Minibinder variants against RecX

The starting design is a 90-residue helical minibinder modelled against regulatory protein RecX from Gammaproteobacteria. All structures here are predictions, and every verdict on binding comes from evaluating those predicted interfaces, not from an experiment.

Target sequence: MSKSFRDLNSDLFDSKDSKFLDPKYARKKAMDFLALREYGQKELINKLRSKGFSDEVSSSVVERLTEDGLQNDSRFIESFIRSRIKQGKGQLKITQELEQKNLPSQSIFRALDNLDMNWLELAHEVRIKKFGNNLPADFNKKAKQIRFLQSRGFENEIIRKILN

Starting design: SLAKRLLELKNAVSASGRGVVSDETYRRAMELVEQVLDEVDDEEVRKHARELKRVLEEAHGRGKVPASIFNSPEYRKVKFSLQMYEEAQA

Predicted complex (target, then binder):
Amino acid sequence: MSKSFRDLNSDLFDSKDSKFLDPKYARKKAMDFLALREYGQKELINKLRSKGFSDEVSSSVVERLTEDGLQNDSRFIESFIRSRIKQGKGQLKITQELEQKNLPSQSIFRALDNLDMNWLELAHEVRIKKFGNNLPADFNKKAKQIRFLQSRGFENEIIRKILN
Amino acid sequence: SLAKRLLELKNAVSASGRGVVSDETYRRAMELVEQVLDEVDDEEVRKHARELKRVLEEAHGRGKVPASIFNSPEYRKVKFSLQMYEEAQA
């Protein structure tokens, strides 16, 4: 009639559904994700949830990975900043995107300060790639280049140094 | 543990904020990789360690070792495969 205690335990641990309650399996999956790139803590919790792990397992596993130093929001912020620089994004856009991910502004500003990035040089390279080497010949062309660099997230001080 | 030491090395590189690692950091990274190759039996971990060794030696031979290697797939594969190996040994 009813399954034996041993049979029920075997079914739980051997079934595909029981793996989503298993913290060891969740930890392995989280480390597989971390092997590909850095993750924010909230992002990694949500990633595990999207794979079918319960809220409790996902949170507890990732919080332990943070305690172990395997997940770290500061490393994620640095990695994110470097990735967006490669896409030609300026400091203001990068900050906005990280704030939209609910990361603290003080942590973002600290990471940007530590990076010691030459934003002027980056903005110059981005402008040349889009518009060519020559400076704009008239007001309308200059305004177009200003709007583009603003949309990429460069500070107005940086843009003035390039176009004035 | 070797995995912990690899993580500590990455954290030190990140804390420096510099784009190029020192010769001392390079030597410490190579010592850790060689220890993995000497002490770890798992072939997957050893494969990843050899690839990281190749990348470090190639960069060093070109005159500078970029800090970005410590965010590379080669580093991350060693770090996490070694972490899982060591956890299985405990």
């Amino acid at each position: 009639m009813s399954k034996s205690f041993r049979d029920l335990n075997s079914d739980l641990f051997d079934s595909k559904d029981s793996k989503f309650l298993d913290p060891k399996y969740a930890r392995k999956k989280a480390m597989d994700f971390l092997a590909l790139r850095e993750y924010g803590q909230k992002e990694l919790i949500n990633k595990l949830r999207s794979k079918g792990f319960s809220d409790e397992v996902s949170s507890s596993v990732v919080e332990r990975l943070t305690e172990d130093g395997l997940q770290n929001d500061s490393r994620f912020i640095e990695s994110f900043i470097r990735s967006r620089i490669k896409q030609g994004k300026g400091q203001l856009k990068i900050t906005q995107e990280l704030e939209q991910k609910n990361l603290p502004s003080q942590s973002i500003f600290r990471a940007l300060d530590n990076l010691d990035m030459n934003w002027l040089e980056l903005a110059h390279e981005v402008r040349i790639k889009k518009f060519g080497n020559n400076l704009p010949a008239d007001f309308n062309k200059k305004a177009k280049q200003i709007r583009f660099l603003q949309s990429r997230g460069f500070e107005n001080e940086i843009i003035r140094k390039i176009l004035n | 543990s070797l995995a912990k030491r690899l993580l500590e090395l990455k954290n030190a590189v990140s804390a420096s904020g510099r784009g190029v690692v020192s010769d001392e950091t390079y030597r410490r990274a190579m010592e850790l990789v060689e220890q993995v190759l000497d002490e770890v039996d798992d072939e997957e971990v050893r494969k990843h360690a050899r690839e990281l060794k190749r990348v470090l030696e190639e960069a060093h031979g070109r005159g500078k070792v970029p800090a970005s290697i410590f965010n590379s797939p080669e580093y991350r594969k060693v770090k996490f495969s070694l972490q899982m190996y060591e956890e299985a040994q405990a």

The binder rests on RecX mainly through its first and fifth helices. On helix 1, Leu7 lies against target Gly69, while Lys10 forms a salt bridge with target Glu38 and packs against the similarly charged target Arg75. On helix 5, Arg76 reaches the target segment running from Leu34 to Glu38. Further along, Phe80 covers a nonpolar patch formed by target Met31, Leu34, Ala35 and Leu70, flanked by binder Gln83 and Met84, and Glu87 pairs with target Arg27.

Each variant is compared with the parent sequence, meaning the best design up to that point. Substitutions always refer to binder residues.

1. Leu7Ala+Arg76Ala is predicted to bind much worse than the starting design, which remains the parent sequence. In the parent, Leu7 on helix 1 touches target Gly69. Arg76 on helix 5 hydrogen bonds to the backbone of target Leu34 and Arg37, packs against Ala35, Arg37 and Glu38, and forms a salt bridge with Glu38. Alanine offers neither the bulk of leucine nor the reach and charge of arginine, and the variant cannot be placed reliably on RecX. Because the substitutions come together, this variant does not show how much each contributes.

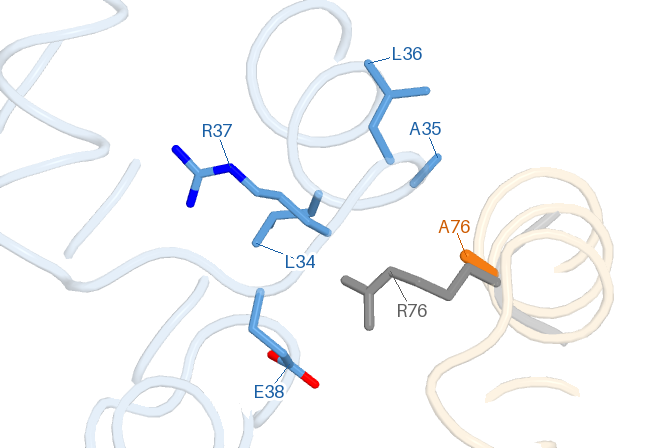
Arg76Ala, with the variant laid onto the earlier design's pose beside target Leu34 to Glu38; in the close-ups the old side chain is gray, the new one orange and the target's residues blue. Throughout, dashed lines are the polar contacts of just the one model drawn; a bond that most other predictions lack is treated as absent in the text.

2. Lys10Met is predicted to bind better and becomes the parent sequence. Lysine at this helix 1 position has a mixed environment, attracted by target Glu38 but pressed against the positive charge of target Arg75. Methionine gives up the salt bridge and keeps the packing on Arg75, and binder Ser14 gains a hydrogen bond to target Glu78. A long, uncharged side chain can lie along an arginine without repelling it, which plausibly outweighs the lost ion pair.

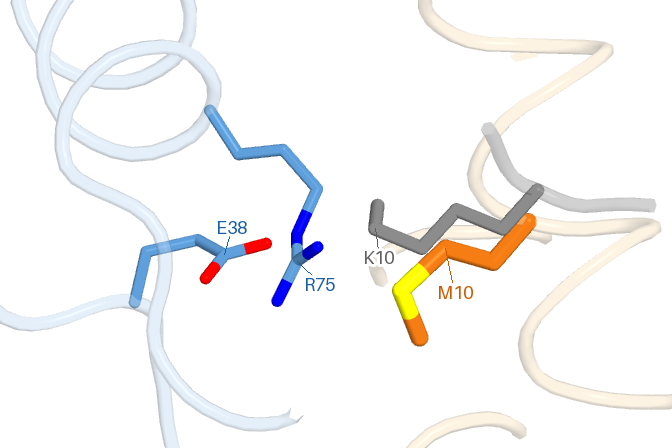
Lys10Met, shown with target Glu38 and Arg75.

3. Gly19Asn is favored by the calculation and is carried forward. Gly19, in the loop after helix 1, has no consistent contact with RecX. Asparagine carries an amide that can both donate and accept hydrogen bonds, and here it bonds to target Arg82 and to the backbone of target Asp116. Its neighbors engage as well: the backbone of binder Gly17 pairs with that of Asp116, and the backbone of binder Arg18 bonds to Arg82. The gain probably comes from settling this whole stretch of loop against the target.

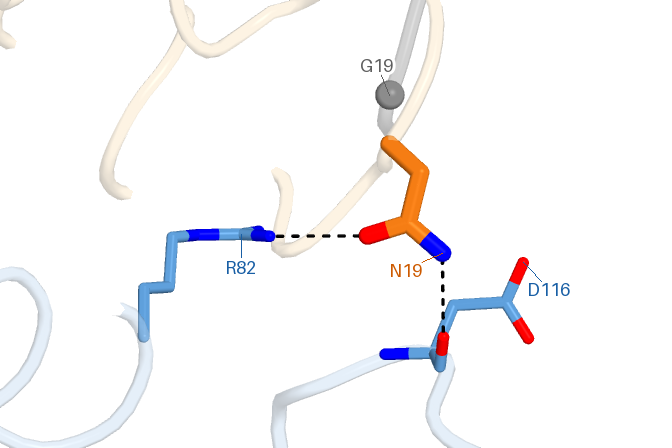
Gly19Asn, shown with target Arg82 and Asp116.

4. Met84Lys is predicted to be neutral, and the parent sequence keeps methionine. Met84, on helix 5, packs against target Met31. Lysine preserves that contact, presumably through the hydrocarbon part of its side chain, and adds a salt bridge to target Asp32. An ion pair at the edge of an interface competes with water, which may be why the extra contact brings no evident benefit.

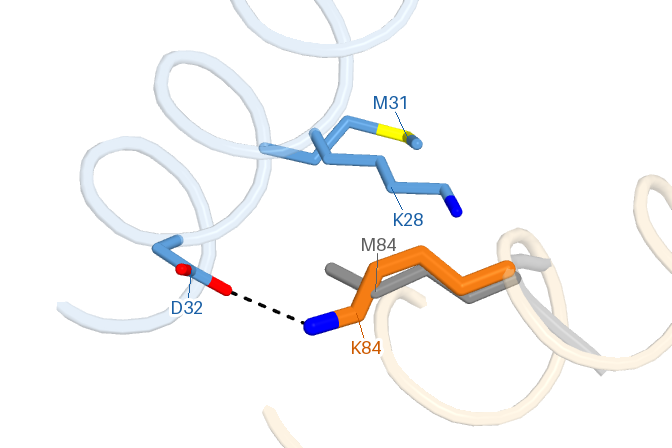
Met84Lys, shown with target Lys28, Met31 and Asp32.

5. Arg18Lys+Lys79Leu is predicted to be beneficial, and both substitutions enter the parent sequence. Loop residue 18 bonds to target Arg82 through its backbone, so the contact survives the change of side chain. On helix 5, Lys79 sits near the positive charge of target Arg75, whereas Leu79 is uncharged and makes no lasting contact with the target. Relief of that repulsion is a reasonable explanation and would echo Lys10Met, but neither substitution is tested alone, so the credit belongs to the pair.

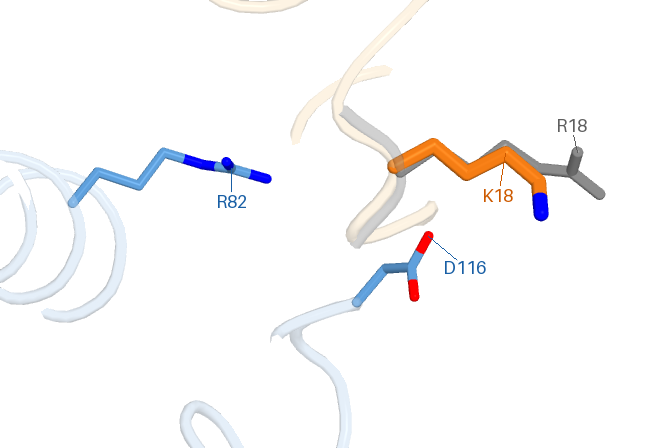
Arg18Lys, shown with target Arg82 and Asp116.

6. Leu7Glu is strongly disfavored by the calculation and is not kept. Like the leucine it replaces on helix 1, glutamate packs against target Gly69. It also forms a salt bridge with target Arg75, and binder Lys4 picks up a hydrogen bond to the backbone of target Asp68. These contacts look like gains and do not explain the result. One possibility is that holding a carboxylate against the glycine-containing loop costs more in lost hydration than the salt bridge returns.

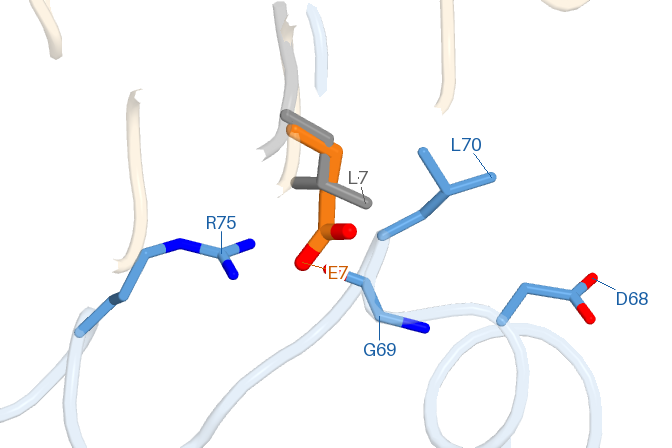
Leu7Glu, shown with target Asp68, Gly69, Leu70 and Arg75.

7. Met84Leu is predicted to bind about as well as the parent sequence, which stays unchanged. The branched side chain retains the helix 5 contact with target Met31 and also touches target Lys28. Together with the lysine variant, this suggests that the position needs only some hydrocarbon against Met31, and that a little extra packing here has little value.

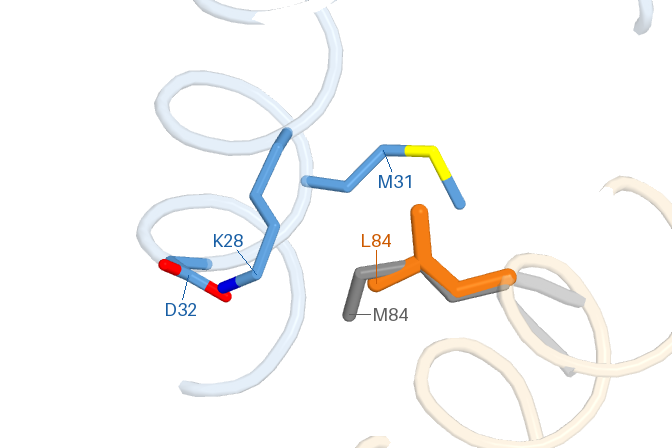
Met84Leu, shown with target Lys28, Met31 and Asp32.

8. Phe80Ile makes no appreciable difference to predicted binding, so phenylalanine stays. The aromatic ring on helix 5 spans target Met31, Leu34, Ala35 and Leu70. The smaller isoleucine still packs on Met31, Leu34 and Ala35 but no longer reaches Leu70, which binder Leu79 now contacts instead. Binder Glu87 also comes near the like charge of target Asp68. The patch appears to accept an aliphatic side chain in place of a ring, perhaps because a neighboring residue covers what isoleucine leaves open.

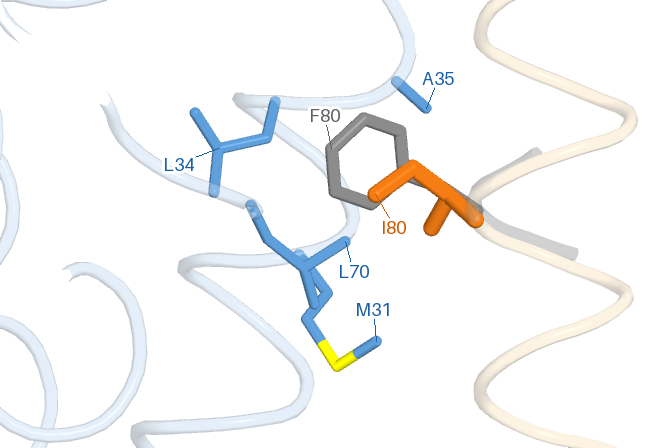
Phe80Ile, shown with target Met31, Leu34, Ala35 and Leu70.

9. Met84Glu is predicted to be neutral and is not adopted. Glutamate keeps methionine's packing on target Met31 and adds packing and a salt bridge with target Lys28, but it also lies close to the negative charge of target Asp32. The attraction and repulsion may offset each other. More simply, positive, negative and nonpolar side chains all fare alike at this helix 5 position, and all of them maintain contact with Met31.

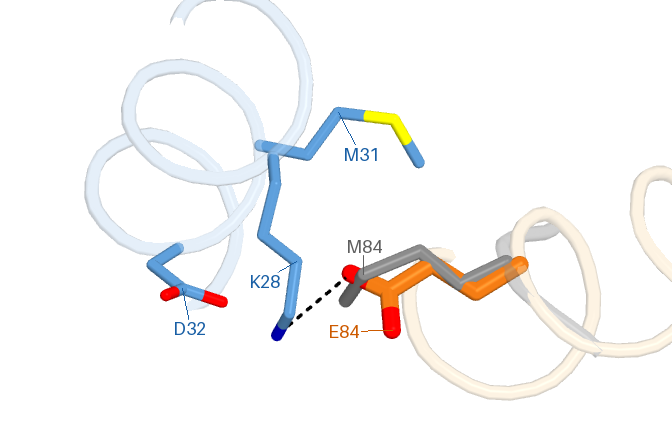
Met84Glu, shown with target Lys28, Met31 and Asp32.

10. Ala15Ser+Glu87Thr is neither favored nor disfavored by the calculation, and the parent sequence stands. Residue 15, on helix 1, hydrogen bonds to target Asn114 through its backbone, which serine does just as alanine does. On helix 5, the shorter, uncharged Thr87 loses the salt bridge to target Arg27 and forms nothing stable in its place. Either that bridge contributes little or the serine makes up for its loss; the combined variant cannot distinguish these cases.

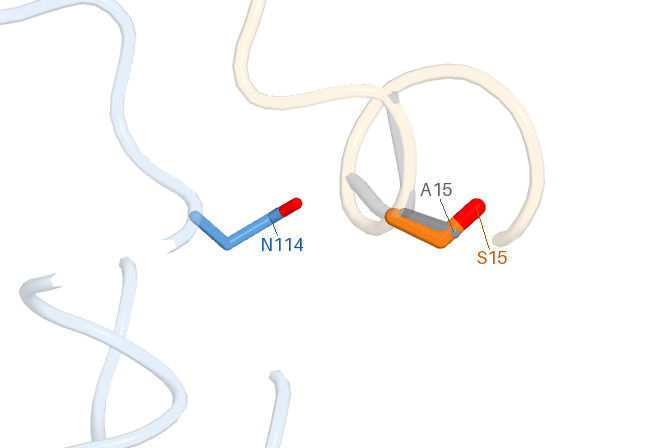
Ala15Ser, shown with target Asn114.

11. Ser14Asp is predicted to bind worse and is discarded. In the parent, this helix 1 serine hydrogen bonds to target Glu78. Aspartate replaces the hydroxyl donor with a negative charge next to the target's own carboxylate. Although its backbone bonds to target Asn114, the adjoining loop loses contacts: binder Gly17 no longer bonds to target Arg82 or Asp116, and binder Lys18 lets go of Arg82. The missing bond to Glu78, compounded by repulsion, probably shifts this end of the binder.

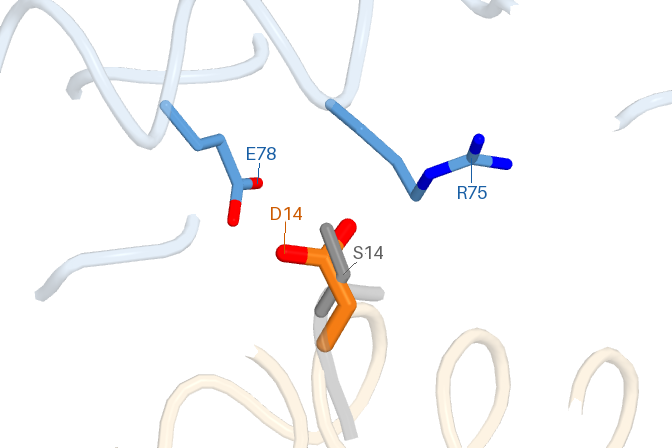
Ser14Asp, shown with target Arg75 and Glu78.

12. Asn71Arg leaves predicted binding about the same, and asparagine is retained. Asn71, on helix 4, packs against target Glu38 and hydrogen bonds to it. The longer arginine reaches a different site, forming a salt bridge with target Glu78 and packing against target Arg82, whose charge it shares. Binder Lys18 meanwhile loses its backbone bond to Arg82. The variant seems to exchange one set of contacts for another of similar worth.

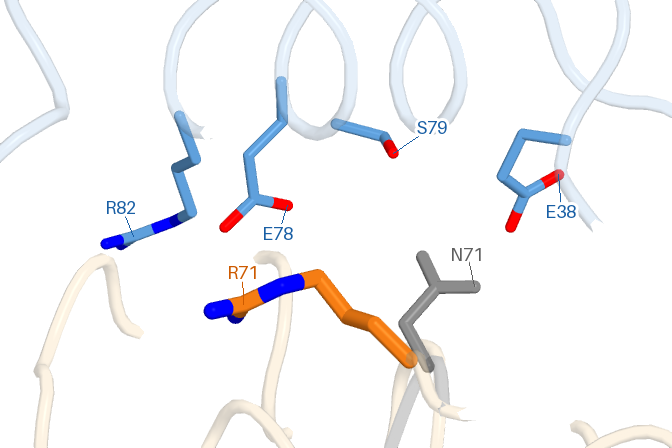
Asn71Arg, shown with target Glu38, Glu78, Ser79 and Arg82.

13. Ser14Ala is predicted to be deleterious, so the parent sequence keeps serine. Without the hydroxyl, this helix 1 residue cannot hydrogen bond to target Glu78 and only grazes Glu78 and Asn114. Alanine introduces neither charge nor bulk, which makes it a cleaner test than aspartate. The two results together suggest that the hydrogen bond itself matters, and that avoiding repulsion is not enough.

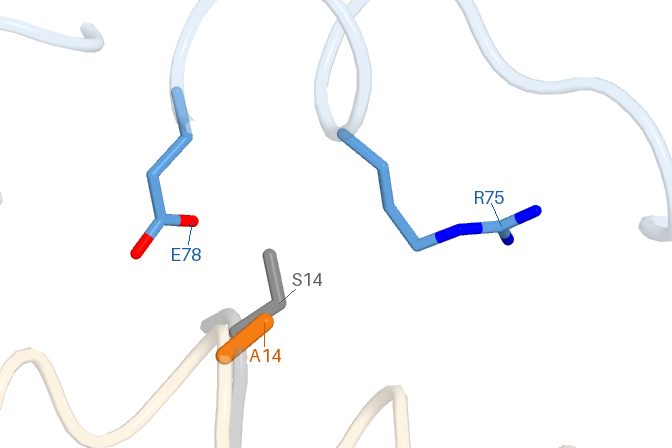
Ser14Ala, shown with target Arg75 and Glu78.

14. Arg76Val is predicted to bind far worse and is not carried forward. Valine touches only target Ala35. It loses arginine's hydrogen bonds to the backbone of target Leu34 and Arg37, its packing on Arg37 and Glu38, and its salt bridge with Glu38. Binder Asn71 also loses its hold on Glu38, and binder Gln83 no longer packs on target Met31. Arg76 therefore appears to anchor helix 5 and help position the residues around it. In the parent it lies near target Arg75, but removing that like charge does not compensate for the lost network.

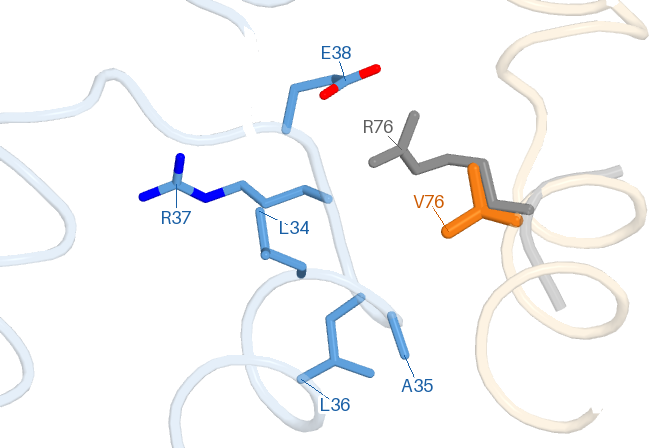
Arg76Val, shown with target Leu34, Ala35, Leu36, Arg37 and Glu38.

15. Glu87Ser is predicted to be neutral, leaving the parent sequence as it is. Serine at this outer position on helix 5 lacks the length and charge to pair with target Arg27, and it has no persistent contact with RecX. With no accompanying substitution to mask the effect, this variant indicates that the salt bridge is dispensable, in agreement with Ala15Ser+Glu87Thr.

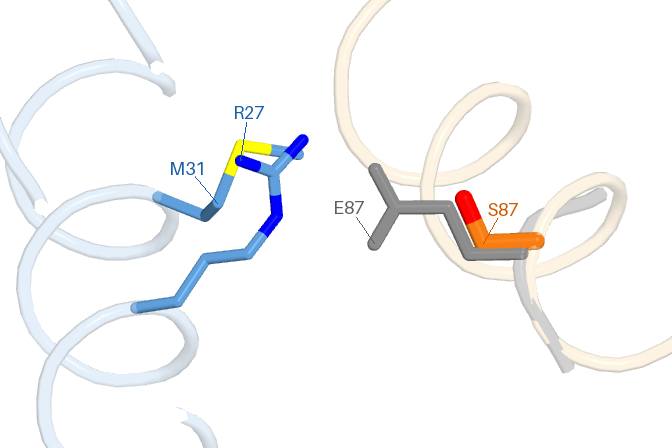
Glu87Ser, shown with target Arg27 and Met31.

16. Leu7Asp is predicted to be strongly deleterious, and leucine remains. In place of leucine's packing on target Gly69, aspartate makes only glancing contact with Asp68, Gly69 and Arg75. Binder Met84 gains contact with target Lys28, but at the far end of helix 1, binder Gly17 and Lys18 lose their backbone bonds to target Arg82, and Gly17 its bond to Asp116. Glutamate and aspartate make different contacts yet both fare very poorly, suggesting that an acidic side chain cannot stand in for leucine in seating this helix.

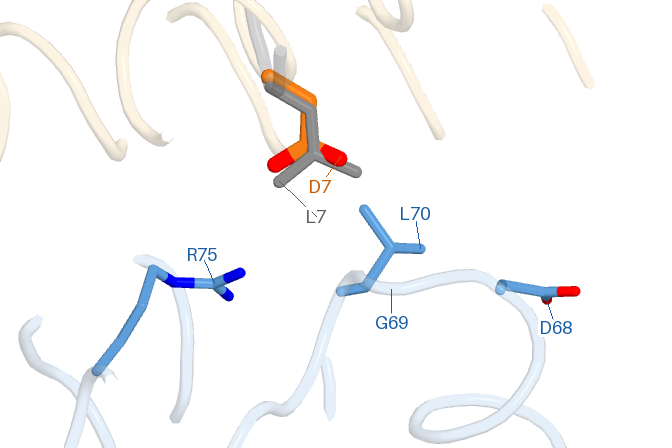
Leu7Asp, shown with target Asp68, Gly69, Leu70 and Arg75.

17. Met10Arg+Arg76Phe is heavily disfavored by the calculation and is set aside. No dependable binding pose emerges, so only the parent's contacts can guide interpretation. Arg10 returns a positive charge to the helix 1 position that packs on target Arg75. Phe76 is bulky, but its ring cannot supply arginine's hydrogen bonds to the backbone of target Leu34 and Arg37 or its salt bridge with Glu38. Earlier variants give grounds to suspect both substitutions, although their effects cannot be separated here.

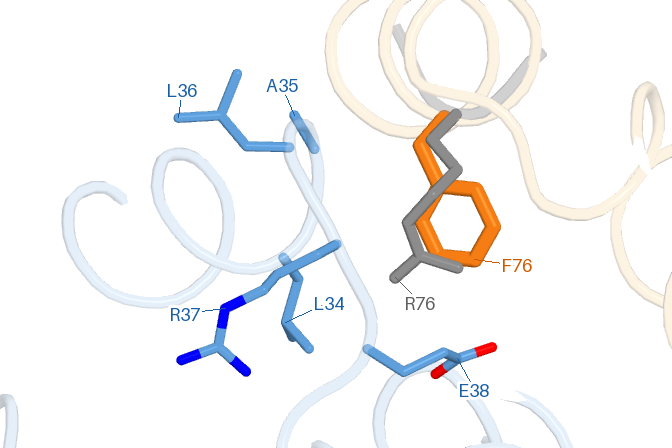
Arg76Phe, with the variant laid onto the earlier design's pose beside target Leu34 to Glu38.

The best design overall is variant 5, which carries Lys10Met+Arg18Lys+Gly19Asn+Lys79Leu. It is predicted to bind much better than the starting design, and its interface is modelled with confidence.

Final design: SLAKRLLELMNAVSASGKNVVSDETYRRAMELVEQVLDEVDDEEVRKHARELKRVLEEAHGRGKVPASIFNSPEYRKVLFSLQMYEEAQA

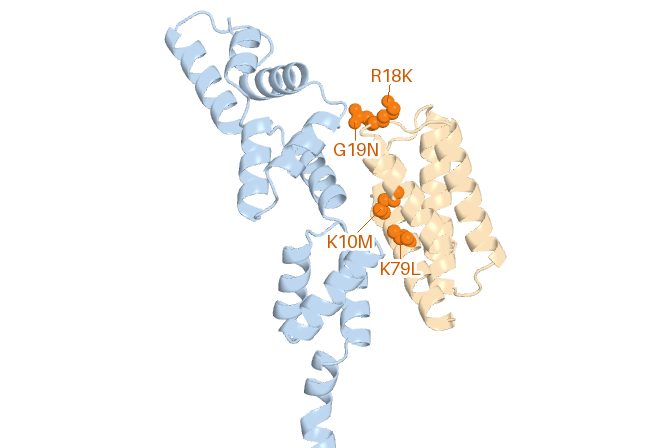
The whole final complex, with the target in pale blue, the binder in pale orange and the side chains that differ from the starting design as orange spheres.

Against RecX, the predictions favor an arginine at binder position 76, where it can bond to the backbone of target Leu34 and Arg37 and pair with Glu38. They also favor leucine at position 7 against target Gly69, a small hydrogen bond donor such as Ser14 facing target Glu78, and asparagine at position 19 to link the loop to target Arg82 and Asp116. Near target Arg75, they prefer an uncharged side chain at position 10, and possibly at 79. The nonpolar patch around target Met31 is served about equally by phenylalanine or isoleucine at position 80, while positions 71, 84 and 87 tolerate every replacement tried.

The changes to avoid, according to these calculations, are replacing Arg76 with a nonpolar residue, placing an acid at position 7, and exchanging Ser14 for a residue that cannot donate a hydrogen bond to target Glu78. A new salt bridge is not sufficient reason to make a substitution: none of those introduced at positions 7, 71 and 84 improves predicted binding.